The target was a ribonuclease H family protein from Thiomicrorhabdus.

Target sequence: MLNSNVVNSKVTIYTDGGYFEKIDIGGWGLVIFENDKEVYRDSGWQRQTSSLEMELTAARNALEYLKSQNSMYSNQSEMTQHSCLDSCNTLYTDSKIIIEGLTEKYSVWCQNQWRVKSGKTVVYKELWQALSSLTTSLDIHWQWVKGHNGNQGNTIADQLAREAVLQRKCS

Starting nanobody, numbered sequentially like the target: EVQLVESGGGVVQPGGSLRLSCVASRIILSDRPMAWYRQTPGNQRDWLATISISGSTYYADSVKGRFTVSRDNAKNTVYLQMNSLRPEDTALYYCRDFLGNYWGQGTLVTVSS

Folding the sequences together gives this model.
């Protein structure tokens, strides 16, 4: 379908990840709304992971979905005044680590060729790189939220992550 | 509408100092990490410095020791103190809110004798 979005779409993305240490399984979940109507959800699970990896994976998968739809607002990198009320792709996360990684650490990691002081490569380098690239190309606005703040989207993403793990365990 | 406005640019001799300011409307700067970039004609914007919500600071190697980023929460303002300026520091300087993907319009710094 051609771009039918004459009134400027509001896309809201909620992601969450979690990790169950006792069984060494993590889960990730995402839900996407367009103009307050749910248009997509997804989830998954993984052994031998971490809360951070699941949070990053949820966000990466949500943004990859948006990229794949071709209905996404695909900008040349413009330095324009951009209003969330006009055309806004907002990703809500309760992970301060993702926010700090993208805003504070990313440039330092790039400058240091993705090495920490010990000489080891920054963990999850490829996930960080994907998120930074997708943020720019999809014009993503990131919003930190306190976990379980009563927001339905955040609750749905959390439930999807947990259910992915539980369904794996029960099957 | 969110606007970031830089100021404090001007002409200065090599070895001199300038202090840039970035003031925002409709967002609270103390609630977000903020960064400074610069751009010369025909080139991409270069990252210079970042200040975190907690006040931790990060610098590109090219400016470390000469530039200091800081924040004044009461004035909703982020600063870039530039010392020991060199001709190669001549550029258009921008502040950026990465989380909102907002840029200012820039303030020009010219370092020449």
């Amino acid at each position: 379908m051609l771009n039918s979005n004459v009134v400027n779409s509001k896309v809201t993305i909620y992601t969450d990840g979690g990790y169950f240490e006792k069984i060494d399984i993590g889960g990730w979940g995402l839900v996407i709304f367009e103009n307050d109507k749910e248009v997509y959800r997804d989830s998954g699970w993984q052994r031998q992971t971490s809360s951070l990896e699941m949070e990053l994976t949820a966000a990466r998968n949500a943004l990859e979905y948006l990229k794949s739809q071709n209905s996404m607002y695909s900008n040349q990198s413009e330095m324009t005044q951009h209003s969330c009320l006009d055309s806004c792709n907002t990703l809500y996360t309760d992970s301060k680590i993702i926010i700090e990684g993208l805003t504070e650490k990313y440039s330092v990691w790039c400058q240091n060729q993705w090495r920490v002081k010990s000489g080891k490569t920054v963990v999850y380098k490829e996930l960080w790189q994907a998120l930074s690239s997708l943020t720019t190309s999809l014009d993503i606005h990131w919003q930190w939220v306190k976990g379980h703040n009563g927001n339905q989207g955040n609750t749905i993403a959390d439930q999807l992550a947990r259910e992915a793990v539980l369904q794996r365990k029960c099957s | 509408e969110v606007q970031l406005v830089e100021s404090g640019g001007g002409v200065v001799q090599p070895g001199g100092s300038l202090r840039l300011s970035c003031v925002a409307s409709r967002i609270i700067l103390s609630d977000r990490p903020m960064a400074w970039y610069r751009q010369t004609p025909g080139n991409q914007r270069d990252w210079l410095a970042t200040i975190s919500i907690s006040g931790s600071t990060y610098y590109a190697d090219s400016v470390k020791g000469r530039f200091t980023v800081s924040r004044d929460n009461a004035k909703n303002t982020v600063y870039l103190q530039m010392n020991s300026l060199r001709p190669e520091d001549t550029a258009l300087y921008y502040c950026r809110d990465f989380l909102g993907n907002y840029w200012g319009q820039g303030t020009l710094v010219t370092v020449s004798s």

All structures and binding outcomes here were predicted computationally, and none was measured in an assay.

## Design 1: G100R

The first mutation was G to R at position 100 in the binder's CDR3, where glycine made a backbone hydrogen bond to target H141. With it applied, predicted binding was greatly reduced relative to the starting nanobody, which remained the template. No reliable binding pose emerged. Arginine may have been too bulky so close to the target strand.

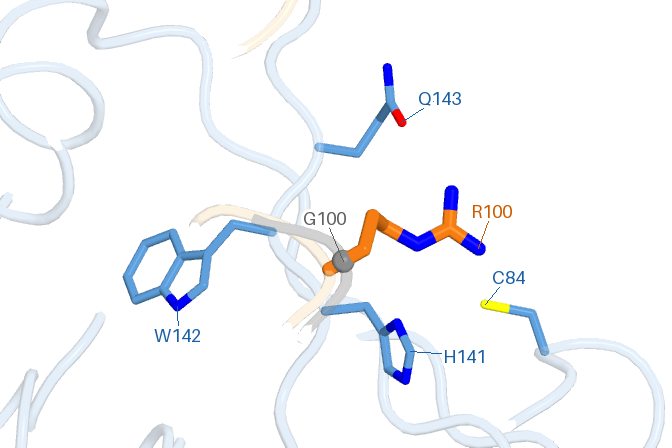
G100R overlaid on the template pose, with the old residue gray, the new one orange, and target H141, W142 and Q143 blue. Here and below, any dashes link polar atoms that lie close in one sampled model; the text goes by what most predictions agree on, which may be fewer bonds.

## Design 2: P33L and L99A

This design combined P to L at position 33 in CDR1 with L to A at position 99 in CDR3. Both original residues touched target T103, and binder L99 also lay against target I99 and W142, sharing a backbone hydrogen bond with the latter. The target was predicted to find this a far looser partner. Its placement was uncertain. Alanine perhaps left a hydrophobic patch uncovered, though either mutation could have been responsible.

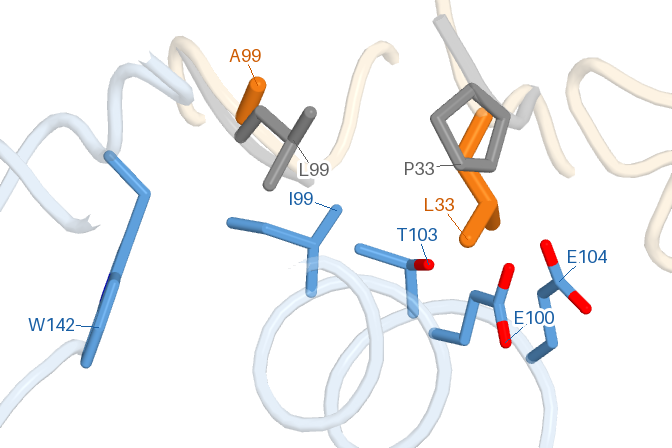
P33L and L99A overlaid on the template pose, near target I99, T103 and W142.

## Design 3: Y59W and Y102H

The mutations were Y to W at position 59 in CDR2 and Y to H at position 102 in CDR3. Binder Y59 grazed target Q111, while Y102 rested on target H141. The pair was predicted to underperform the template badly. No dependable complex was obtained, so contacts could not explain the loss.

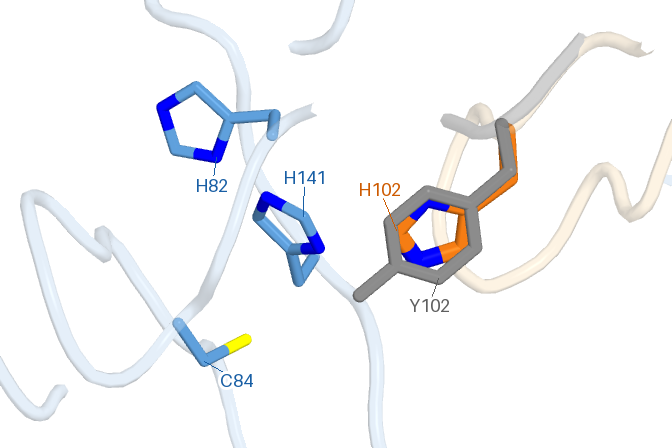
Y102H overlaid on the template pose, beside target H82, C84 and H141.

## Design 4: L99F and Y102S

Next came L to F at position 99 and Y to S at position 102, replacing the leucine on target I99, T103 and W142 and the tyrosine on target H141. With both applied, modelled binding fell sharply, and the pose was unresolved. Phenylalanine may have crowded the leucine's site, but its effect was not isolated.

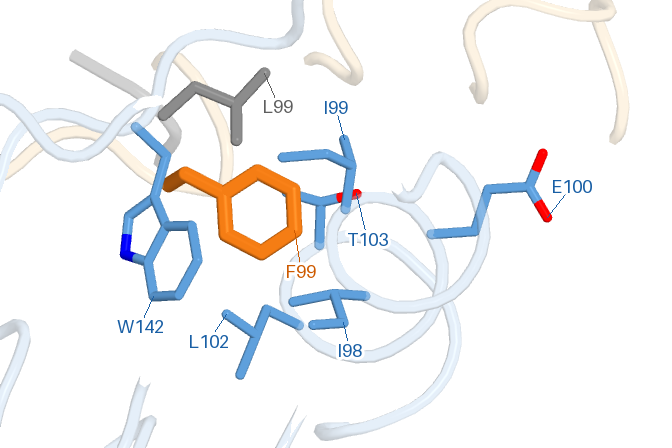
L99F overlaid on the template pose, among target I99, L102, T103 and W142.

## Design 5: L99Q and N101M

Here L to Q at position 99 accompanied N to M at position 101. The leucine had covered the patch around target W142, and the asparagine had hydrogen-bonded to target D139. The result was expected to be a much weaker partner and had no trustworthy pose. A polar amide on a hydrophobic patch and a nonpolar chain beside a carboxylate were both plausible mismatches.

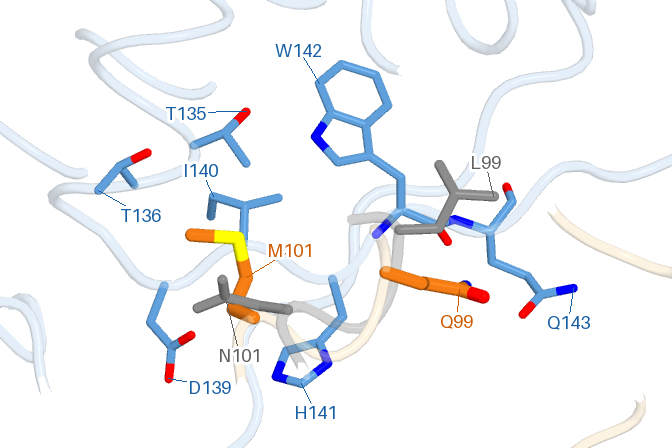
L99Q and N101M overlaid on the template pose, near target D139, H141 and W142.

## Design 6: F98I and L99P

Two CDR3 neighbors changed, F to I at position 98 and L to P at position 99. Binder F98 had contacted target L102, T103 and T135, while L99 paired with the backbone of target W142. In the prediction, this design fell far behind the template and could not be placed reliably. Proline lacks an amide hydrogen and restricts the backbone, so it may have disrupted that pairing.

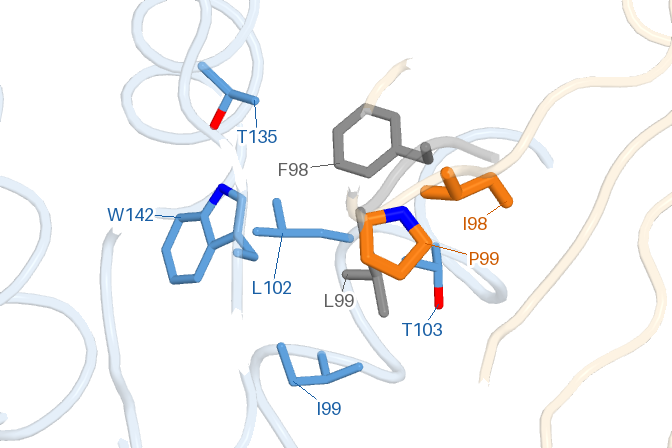
F98I and L99P overlaid on the template pose, near target L102, T103, T135 and W142.

## Design 7: Y59G and F98Y

This design made Y to G at position 59, which had brushed target Q111, and F to Y at position 98, which had lain against target L102, T103 and T135. With these applied, computed binding was much reduced, and no convincing arrangement appeared. The added hydroxyl might have been costly to bury, or glycine might have loosened CDR2.

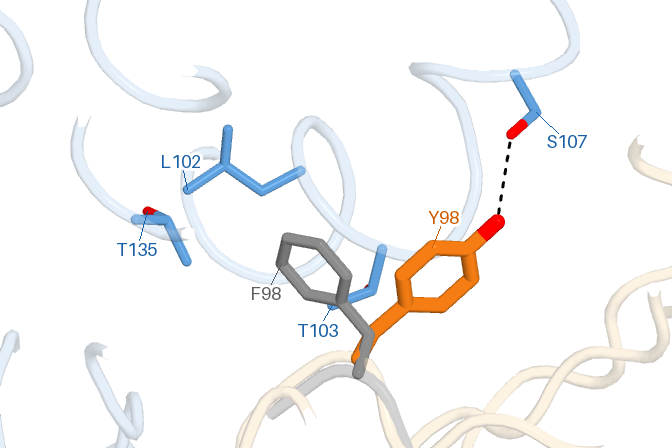
F98Y with target L102, T103, S107 and T135.

## Design 8: L99I and G100S

The mutations L to I at position 99 and G to S at position 100 altered residues whose backbones bonded to target W142 and H141, respectively. The target was expected to hold this binder far more loosely, and the pose was uncertain. Although both changes were modest, the loop perhaps had little room for branching near the backbone or for a side chain at 100.

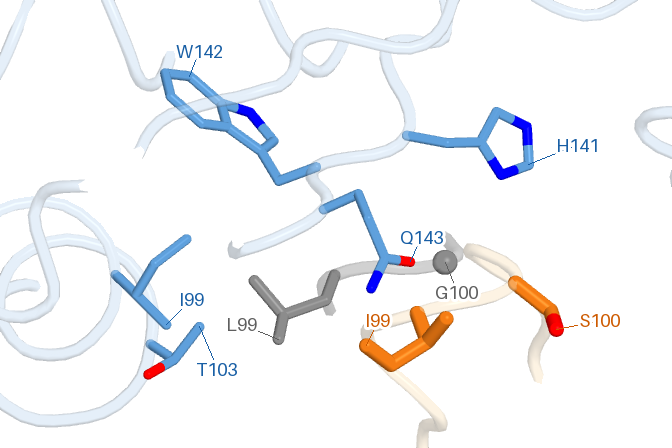
L99I and G100S overlaid on the template pose, near target I99, H141 and W142.

## Design 9: Y58F and N101S

Here Y to F at position 58 joined N to S at position 101. Binder Y58, in CDR2, leaned on target E104 and V108 and hydrogen-bonded to E104, while N101 bonded to target D139. The pair trailed the template widely in predicted binding and gave no credible pose. Removing the hydroxyl and shortening residue 101 may have cost both bonds to acidic residues.

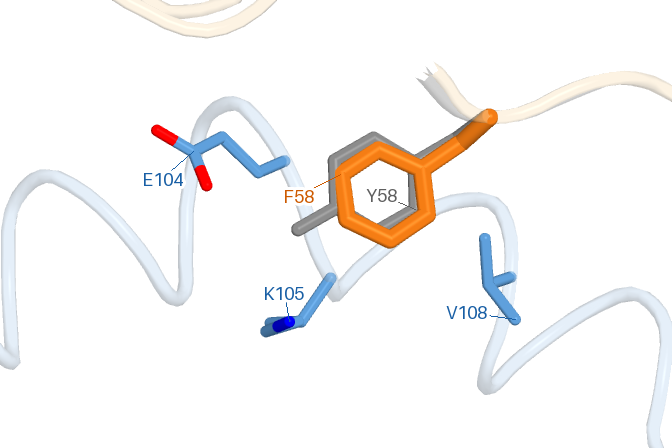
Y58F overlaid on the template pose, beside target E104, K105 and V108.

## Design 10: S52G and Y102L

The mutations were S to G at position 52 in CDR2 and Y to L at position 102. The serine had touched target E104, and the tyrosine target H141. With both applied, predicted binding was greatly enhanced, and this design became the template.

Binder G52 only skimmed E104, but its neighbor I53 gained a backbone hydrogen bond to that glutamate. Binder L102 made no lasting contact, and L99 lost its contact with target T103. Removing the serine side chain may have let E104 reach the CDR2 backbone, although neither mutation was tested alone.

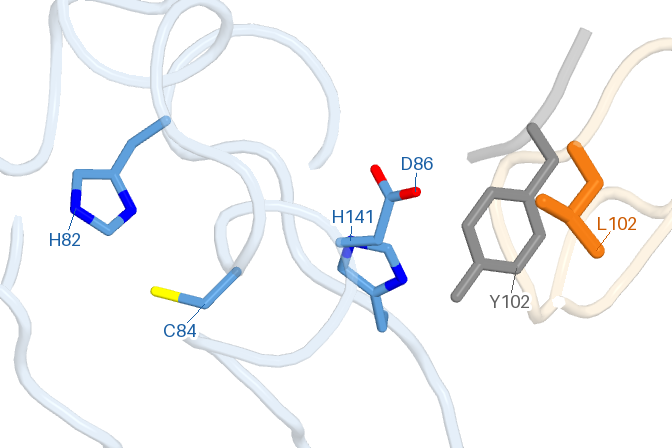
Y102L with target H82, C84, D86 and H141.

## Design 11: S54D

The mutation S to D at position 54 replaced a CDR2 serine that hydrogen-bonded to target K96 in the new template. This was predicted to make a far looser partner. The binder adopted a different pose, in which D54 had no persistent target contact. Aspartate can pair with lysine, but here its charge may have been unwelcome in a loop facing target E104.

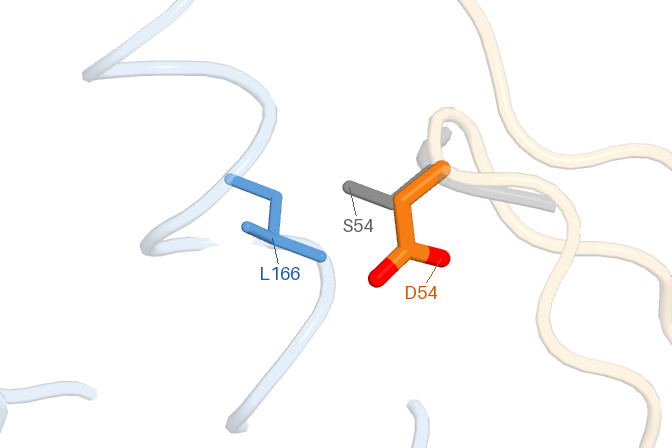
S54D with target L166, the template binder overlaid on the variant's pose.

## Design 12: G52Y

Next, G to Y at position 52 put a ring where glycine had lightly touched target E104. The variant was computed to underperform the template by a wide margin, with no reliable pose. Tyrosine probably obstructed the close approach of CDR2 to the target helix.

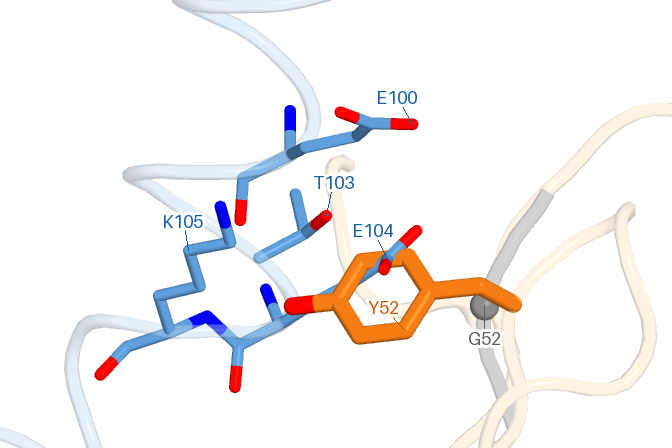
G52Y overlaid on the template pose, near target E100, T103, E104 and K105.

## Design 13: G52N and L102N

This design paired G to N at position 52, beside target E104, with L to N at position 102, which lacked a stable contact. With these applied, expected binding dropped steeply, and the binder's placement was unclear. That fitted a need for little bulk at 52, though the second mutation may have contributed.

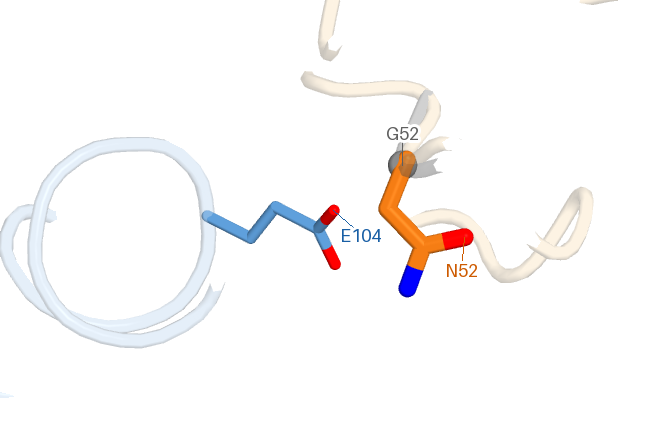
G52N overlaid on the template pose, beside target E104.

## Design 14: D31E

The mutation D to E at position 31 lengthened a CDR1 residue that made no consistent target contact. The target was predicted to find this an essentially unchanged partner, and the mutation was not kept. Binder E31 also stayed unengaged, though L99 regained contact with target T103. Retaining the charge outside the interface presumably disturbed little.

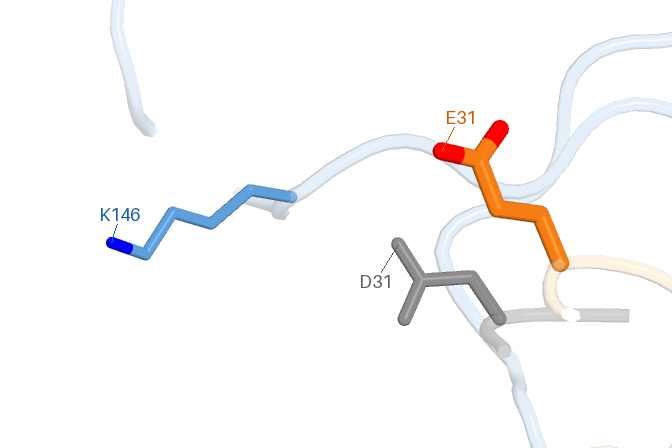
D31E with target K146.

## Design 15: F98M

Here F to M at position 98 replaced a ring that rested on target L102 and T103. This design was predicted to outperform the template and took its place. Binder M98 retained only the T103 contact, and N101 lost its hydrogen bond to target D139. The contacts therefore did not explain the gain, although flexible methionine may have fitted the helix with less strain.

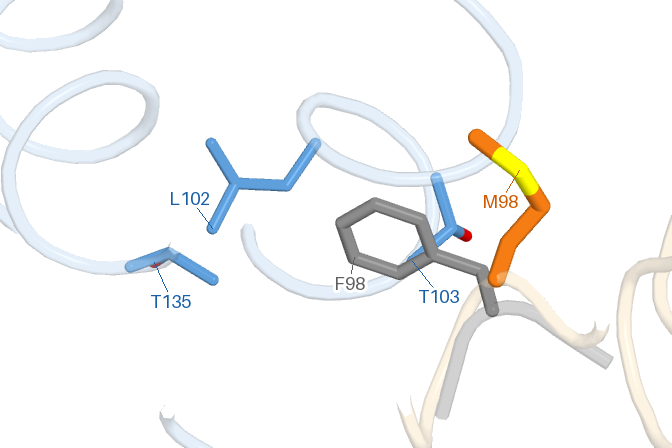
F98M with target L102, T103 and T135.

## Design 16: L99R

The mutation L to R at position 99 changed the residue that lay against target I99 and W142 and paired with the W142 backbone. With it applied, modelled binding was greatly reduced, and the template was retained. Arginine still touched W142 but lost both target I99 and the backbone bond. A long, charged chain probably suited this hydrophobic patch poorly.

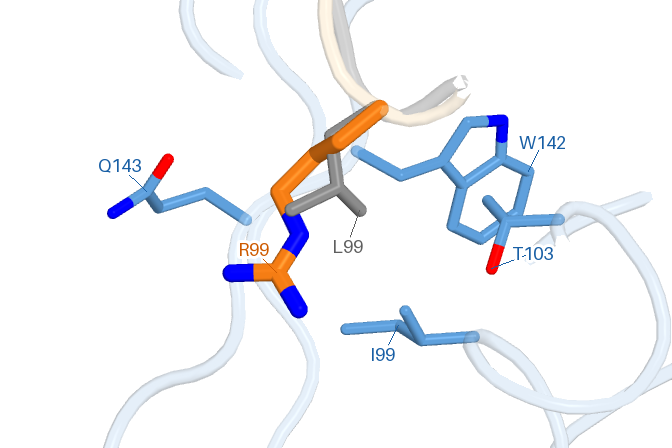
L99R with target I99, T103, W142 and Q143.

## What the predictions favored

The best design was design 15, which carried S52G, F98M and Y102L and was predicted to bind far better than the starting nanobody, with a confidently modelled interface.

Final sequence: EVQLVESGGGVVQPGGSLRLSCVASRIILSDRPMAWYRQTPGNQRDWLATIGISGSTYYADSVKGRFTVSRDNAKNTVYLQMNSLRPEDTALYYCRDMLGNLWGQGTLVTVSS

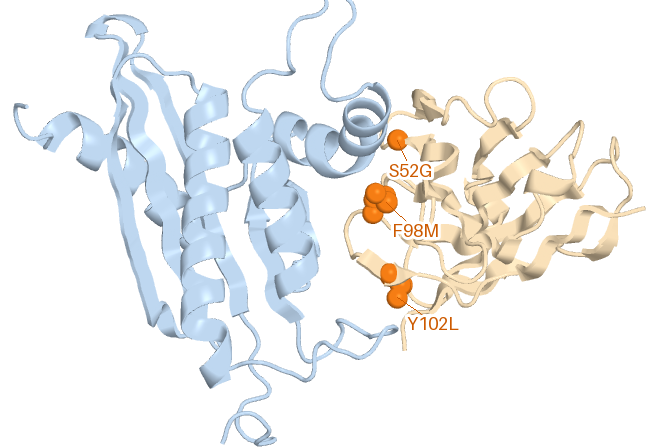
The final complex, with the target pale blue, the binder pale orange and the mutated side chains as orange spheres.

The predictions favored a binder that engaged both the target's helical surface and its strand at W142. On the helical side, binder P33 lay against target T103 and E104, and framework W47 against target S107 and V108. Binder Y58 covered target E104 and V108, and both it and the I53 backbone hydrogen-bonded to E104. Framework D61 bonded to target Q111. These contacts suggested keeping the aromatic rings and polar partners, although W47 and D61 were never varied.

In CDR3, the predictions favored leucine at 99, bridging target I99 and W142 with its backbone bond intact. Every replacement fared much worse, though only arginine was tested alone. Methionine was preferred to phenylalanine at 98, and the best design needed neither an aromatic ring at 102 nor the hydrogen bond from N101. Glycine was favored at binder positions 52 and 100, where the backbone approached the target. The features to avoid were bulk at those two glycines, a negative charge at 54 and a positive charge at 99.